The target is the phage tail assembly protein from Brevundimonas.

Target sequence: MSDTELQSGDDEAPAFERGVDDNGRAWVKVPLQRPLQRADNKYDHVIVRAPLGSDYQGTSLSAIHQADYNALCVVIPRITEPVIHKQDLQRMPSDDLAMISGEVVAFLYTRAQRRQLGLTE

Starting minibinder sequence: HNLTQKEFLELLLKMATKRYRRGAASLRRQIAEARDAGDDERRRALEAKLQEGTEDFEILKAVLEANIAKYN

This is the structural model for those sequences.
Amino acid sequence: MSDTELQSGDDEAPAFERGVDDNGRAWVKVPLQRPLQRADNKYDHVIVRAPLGSDYQGTSLSAIHQADYNALCVVIPRITEPVIHKQDLQRMPSDDLAMISGEVVAFLYTRAQRRQLGLTE
Amino acid sequence: HNLTQKEFLELLLKMATKRYRRGAASLRRQIAEARDAGDDERRRALEAKLQEGTEDFEILKAVLEANIAKYN
Repeated sequence: MSDTELQSGDDEAPAFERGVDDNGRAWVKVPLQRPLQRADNKYDHVIVRAPLGSDYQGTSLSAIHQADYNALCVVIPRITEPVIHKQDLQRMPSDDLAMISGEVVAFLYTRAQRRQLGLTE
Repeated sequence: HNLTQKEFLELLLKMATKRYRRGAASLRRQIAEARDAGDDERRRALEAKLQEGTEDFEILKAVLEANIAKYN
């Protein structure tokens, strides 16, 4: 098995689990390098949901499209389960921060999200 | 976290590119499997998914690169 076995999938990272909730809102499960502790629970992942218009209050869509760090720190607590608080973001390993932030920004550039943000595409 | 905004954008671009490449490679393997199996419905669905993902990634890449250029 070790010498001549075909290598399927050995250069692939595990796909993040993703789906759509009961309200039609897209989500993705992002694994964490450093688990979050909440009361008696320990979370080795977070669910990140596609931002809705109300999630951008207090920042601008333009800033989020530019992947502005401060703007992302405003939005991320509103769209994660369990909630990632500002305090968590400040202490989070940069790989975890980048993975979560990357998924948020990627939601903005899906075909479906572009239609939701503007009908003239 | 001592990243500048430019360094943060560069990290995001690197991660998005790596994730896209891995996902595209996986889809191409599945397309080949569906083709070999004669499963034309599955093959066409996978090809559409790959095309959509490529289009989304090209837009994301262009935006991140443009913003990196703004921050020195």

All structures and outcomes here are predicted by a computational model, and none has been tested experimentally.

The first variant changes the binder's L to F at position 12, and computed binding goes down sharply. The original leucine, in the first helix, rests against A98 and S101 on a target helix. With phenylalanine the binder cannot be placed reliably, which suggests that a rigid ring is too bulky for this site.

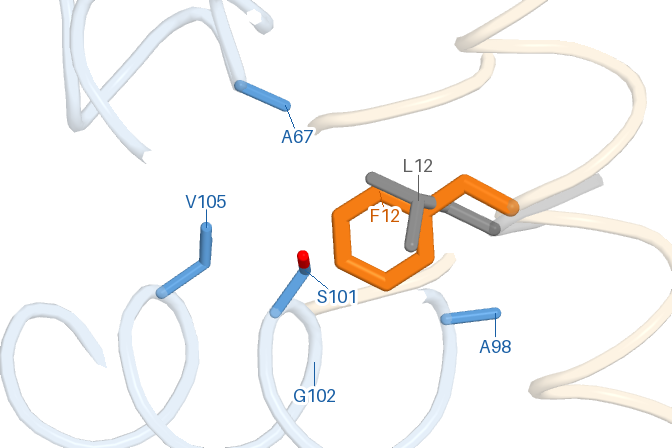
L to F at binder position 12, with the old side chain gray, the new one orange and target residues A67, A98, S101, G102 and V105 blue. Dashes in these pictures mark polar contacts in a single prediction; the text follows the consensus of the predictions, so the two can differ.

Pairing R to Y at position 19 with I to Q at position 59 leaves computed binding essentially unchanged. Y19 keeps the arginine's contact with target F16 and trades a salt bridge to E103 for contact with M99. Q59 only grazes target Y109, and binder H1 loses several contacts. The new aromatic packing may offset these losses.

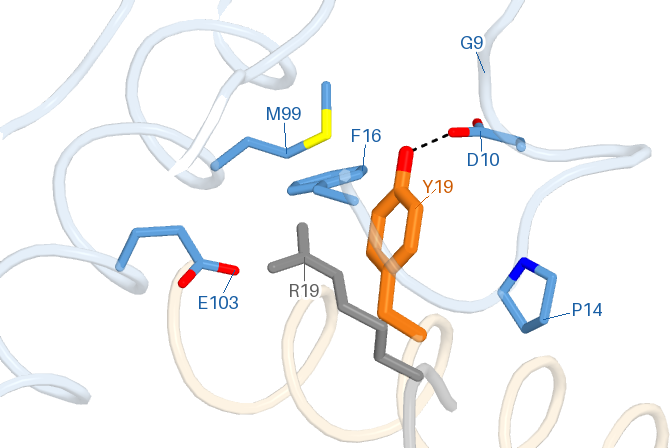
R to Y at binder position 19, with target P14, F16, M99 and E103.

The single mutation S to W at position 26 is computed to be strongly favorable. Serine touches only target E12, whereas tryptophan spans E12 and A13, and binder R19 gains a hydrogen bond to the backbone of target A15. The broad indole ring probably gives this target loop a surface to settle against. This variant replaces the starting design as the incumbent, the best design so far and the base for further mutations.

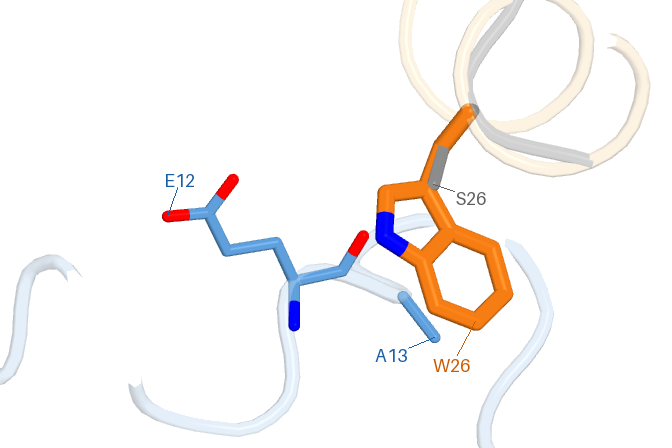
S to W at binder position 26, with target E12 and A13 and the old binder laid onto the new pose.

With L to F at position 12, G to A at position 53 and L to F at position 60, computed binding falls far below the incumbent's. Beforehand, G53 skims target F16 and L60 lies against target V105 and A106; afterward, no dependable arrangement emerges. F12 was disruptive alone and could explain this, leaving the other two mutations unresolved.

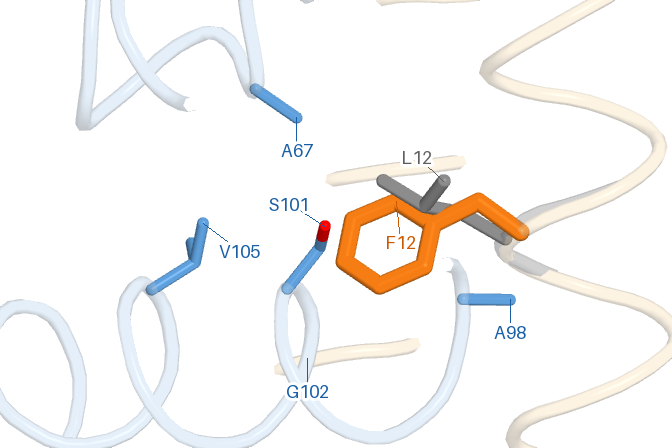
L to F at binder position 12, with target A98, S101, G102 and V105.

The combination of L to F at position 27 and E to K at position 52 is computed to be unfavorable. F27 loses the leucine's contact with target F16. In the binder's second helix, E52 lay against target R111, while K52 puts a positive charge near target R114. Both lost packing and repulsion plausibly contribute.

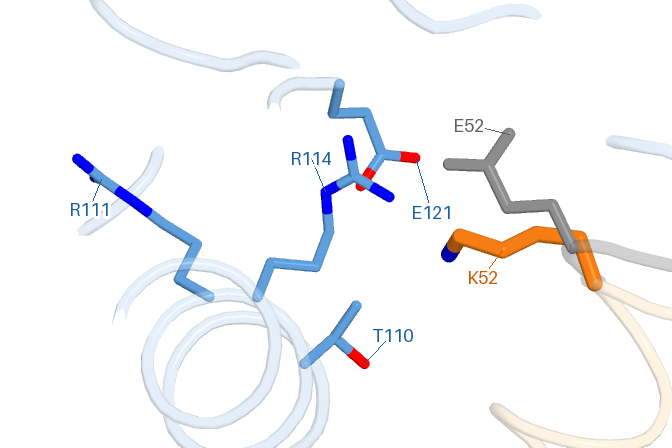
E to K at binder position 52, with target T110, R111, R114 and E121.

For N to L at position 67 together with N to D at position 72, computed binding goes up. Position 67 touches target Q66 before and after, and the terminal position 72 has no persistent partner in either form. Leucine may cover the glutamine's methylene groups better, or stabilize the binder helix, but the contacts do not establish a cause. Both mutations enter the incumbent.

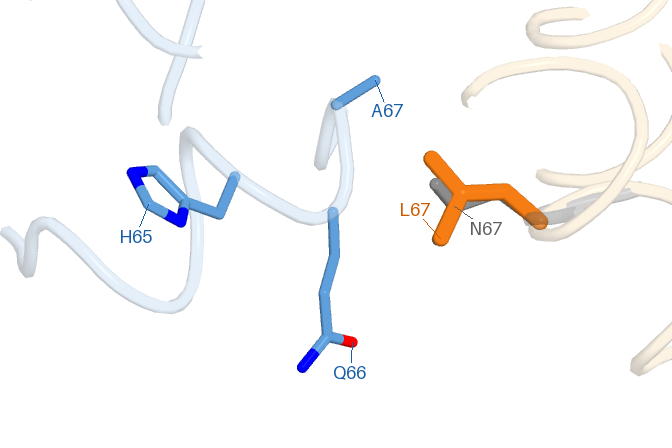
N to L at binder position 67, with target H65, Q66 and A67.

A variant carrying M to F at position 15 and E to M at position 55 is computed to be unfavorable. F15 meets the same target residues as methionine, D95, A98 and M99, and neither residue at 55 engages the target steadily. However, the binder shifts, losing the hydrogen bond from R19 to the backbone of target K29 and the contact of L60 with target A106. The stiffer ring may force this movement.

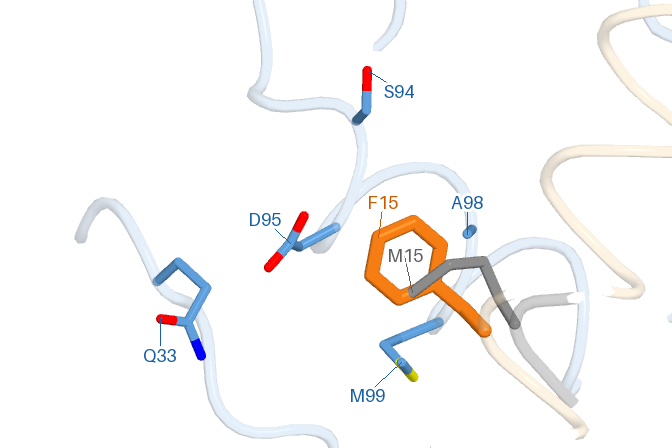
M to F at binder position 15, with target D95, A98 and M99.

Changing K to R at position 18 is computed to be roughly neutral, and the incumbent stays. Lysine brushes target Q33, and arginine makes similarly faint contact with target D95. A swap that preserves charge at the rim of the interface apparently matters little.

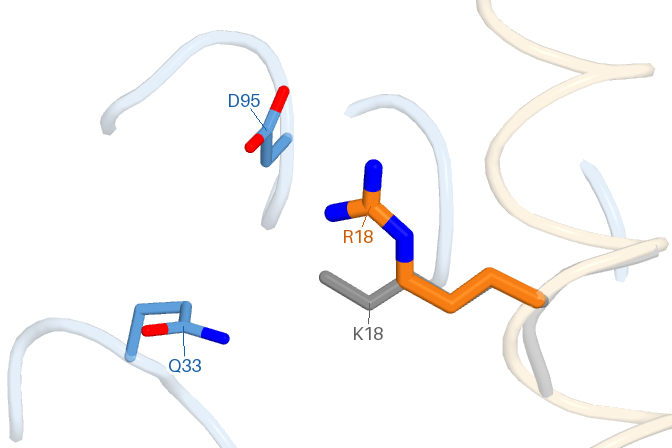
K to R at binder position 18, with target Q33 and D95.

When H to Y at position 1 accompanies L to R at position 11, computed binding goes down steeply. Y1 gives up the histidine's contacts with target Y69, S94 and L97 and its hydrogen bond to the M92 backbone. R11 forms a hydrogen bond with target S94 but no longer covers A98 as leucine did. That polar bond may be a poor exchange for nonpolar packing, although the two mutations cannot be separated.

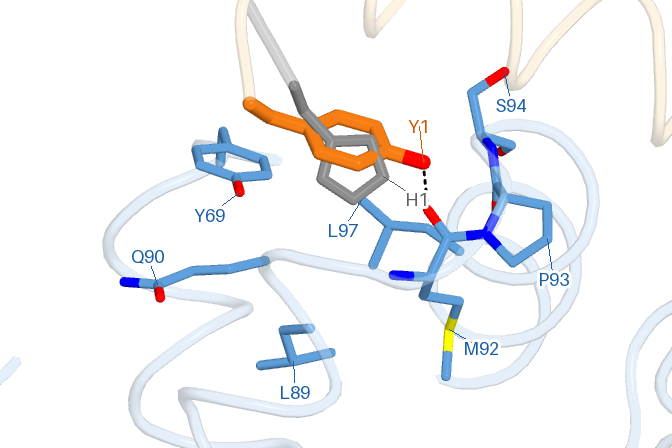
H to Y at binder position 1, with target Y69, M92, S94 and L97.

The next variant combines L to F at position 27, E to H at position 52 and L to T at position 67, and is computed to be highly unfavorable. F27 again leaves target F16 and only brushes P14, while H52 loses a marginal contact with target R114. T67 still meets target Q66, but threonine is smaller than leucine and less suited to a helix. Any of these changes could contribute.

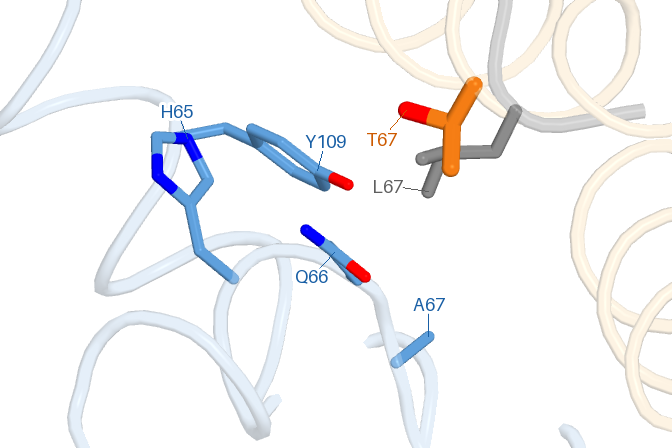
L to T at binder position 67, with target H65, Q66, A67 and Y109.

Introducing Q to E at position 5, L to I at position 11 and E to I at position 52 sends computed binding far down. The complex is too uncertain for new contacts to be read. In the incumbent, Q5 hydrogen-bonds to the target backbone at A67 and Y69, L11 covers target S94 and A98, and E52 just reaches target R114. Glutamate lacks glutamine's hydrogen bond donor, which is one possible explanation.

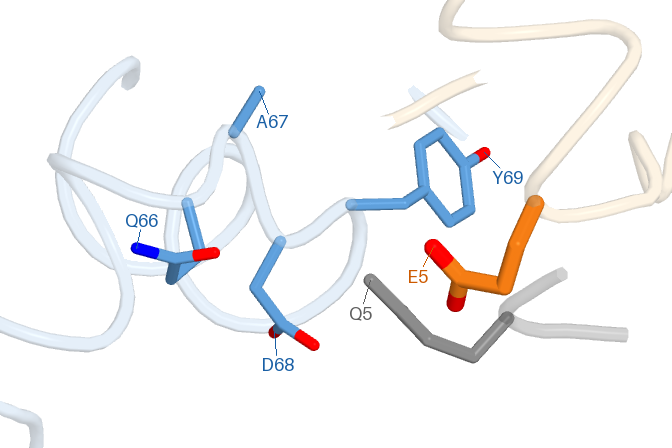
Q to E at binder position 5, with target Q66, A67, D68 and Y69.

Together, Q to K at position 5, W to T at position 26 and L to I at position 60 are computed to be unfavorable. K5 bonds to the target backbone at Q66 instead of A67 and Y69, and the small T26 loses the tryptophan's contact with target P14. I60 keeps target A106 and adds Y109, which apparently does not make up for those losses.

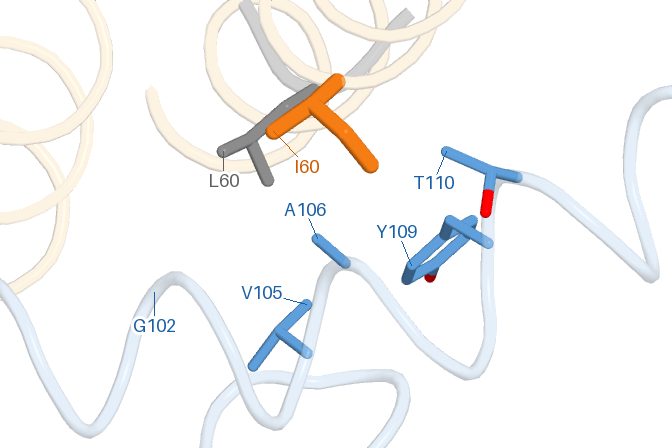
L to I at binder position 60, with target V105, A106 and Y109.

On its own, I to Y at position 59 lowers computed binding. Isoleucine sits against both Y109 and Q113 of the target, whereas tyrosine retains only Y109. The neighboring binder L60 also parts from target A106, and R19 loses its bond to target K29, suggesting that the larger ring disturbs how the binder is seated.

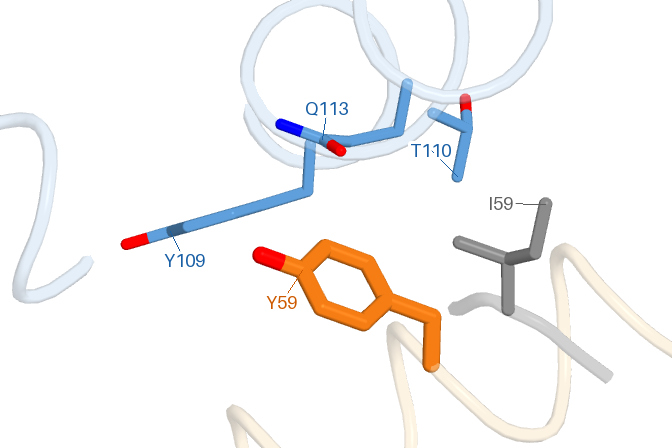
I to Y at binder position 59, with target Y109, T110 and Q113.

The set of H to N at position 1, L to M at position 12 and D to E at position 40 is computed to be favorable. M12 keeps target A98 and S101 and also reaches A67, while nearby binder F8 gains target L97, A98 and S101. N1 has only glancing contacts where histidine had close ones, and position 40 remains without a steady partner. Better packing around the flexible methionine is a likely cause, though no variant isolates it. All three mutations join the incumbent.

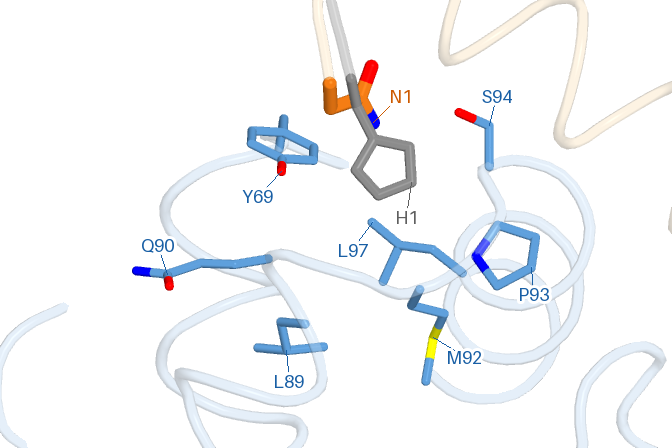
H to N at binder position 1, with target Y69, M92, S94 and L97.

After N to M at position 1, Q to Y at position 5 and L to Q at position 11, computed binding goes down by a wide margin. M1 restores close contact with target Y69, S94 and L97, and Q11 adds hydrogen bonds to target S94 and D95. Y5, however, exchanges the target backbone bonds at A67 and Y69 for bonding at Q66, and binder K70 loses its own bond to Q66. This rearrangement, or a polar group against target A98, may outweigh the added contacts.

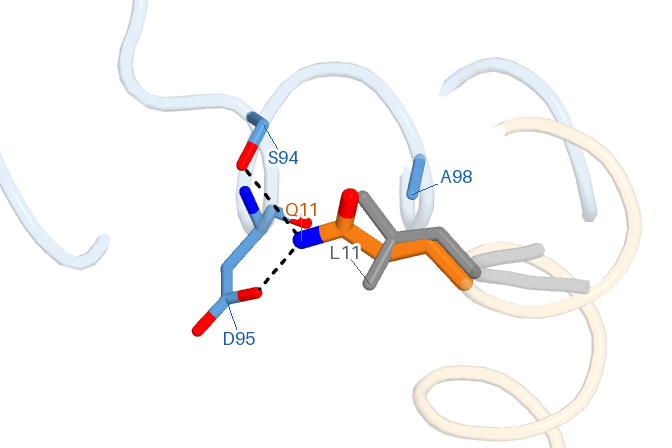
L to Q at binder position 11, with target S94, D95 and A98.

Combining L to F at position 9 with E to D at position 52 is computed to be very unfavorable. F9 presses against target Q66 and A67, which leucine hardly reached, but binder Q5 loses its bond to target Y69 and binder F8 separates from Y69 and L72. The shorter D52 loses the incumbent's salt bridge to target R114. Crowding at one site and insufficient reach at the other are both plausible.

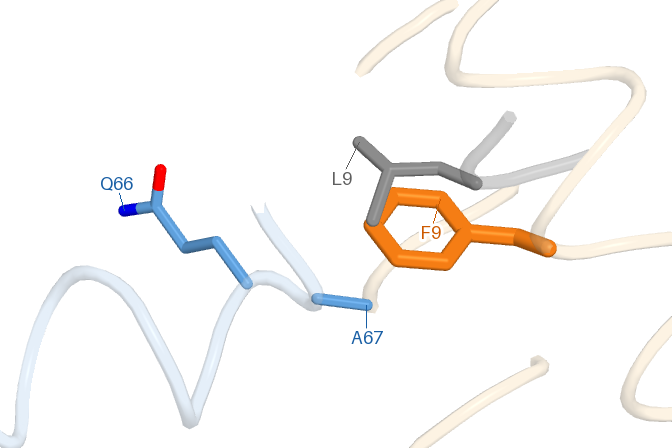
L to F at binder position 9, with target Q66 and A67.

The best design overall is the incumbent carrying N1, M12, W26, E40, L67 and D72. Its computed binding is far above that of the starting design, and its interface is predicted with confidence.

Final sequence: NNLTQKEFLELMLKMATKRYRRGAAWLRRQIAEARDAGDEERRRALEAKLQEGTEDFEILKAVLEALIAKYD

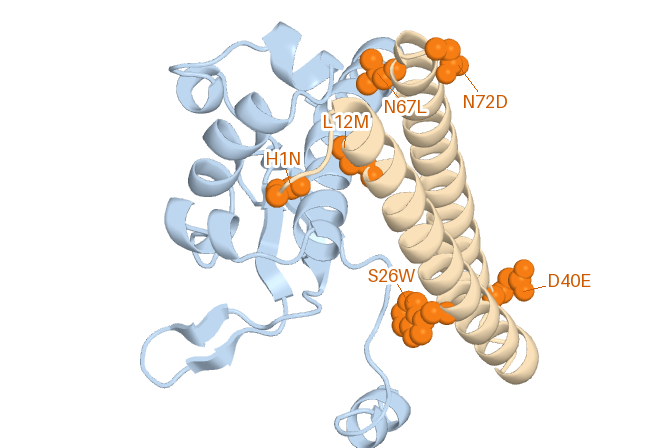
The whole final complex, with the target pale blue, the binder pale orange and side chains that differ from the start as orange spheres.

The predictions favor a binder whose first helix lays a nonpolar face, made of F8, L11, M12 and M15, around target A98. Flexible, nonaromatic side chains appear to suit positions 12 and 15, while glutamine at 5 bonds to the target backbone at A67 and Y69. Farther along, R19 pairs with target E103, although a variant lacking it fares similarly. A large aromatic residue at 26, against the target loop from E12 to A15, is the only gain traced to a single mutation, and binder Y20 and L27 meet the adjoining F16.

On the second helix, the predictions favor aliphatic residues at 59, 60 and 63 along the target surface from G102 to Q113, and leucine at 67 beside target Q66. Acidic E52 and D56 complement target R114, with D56 also reaching target R18.

The clearest things to avoid are phenylalanine at 12 and tyrosine at 59, each computed to be unfavorable alone. Every variant that replaces Q5, L11, L27 or E52, or puts phenylalanine at 9, 15 or 60, also lowers computed binding, though that evidence comes only from combined mutations.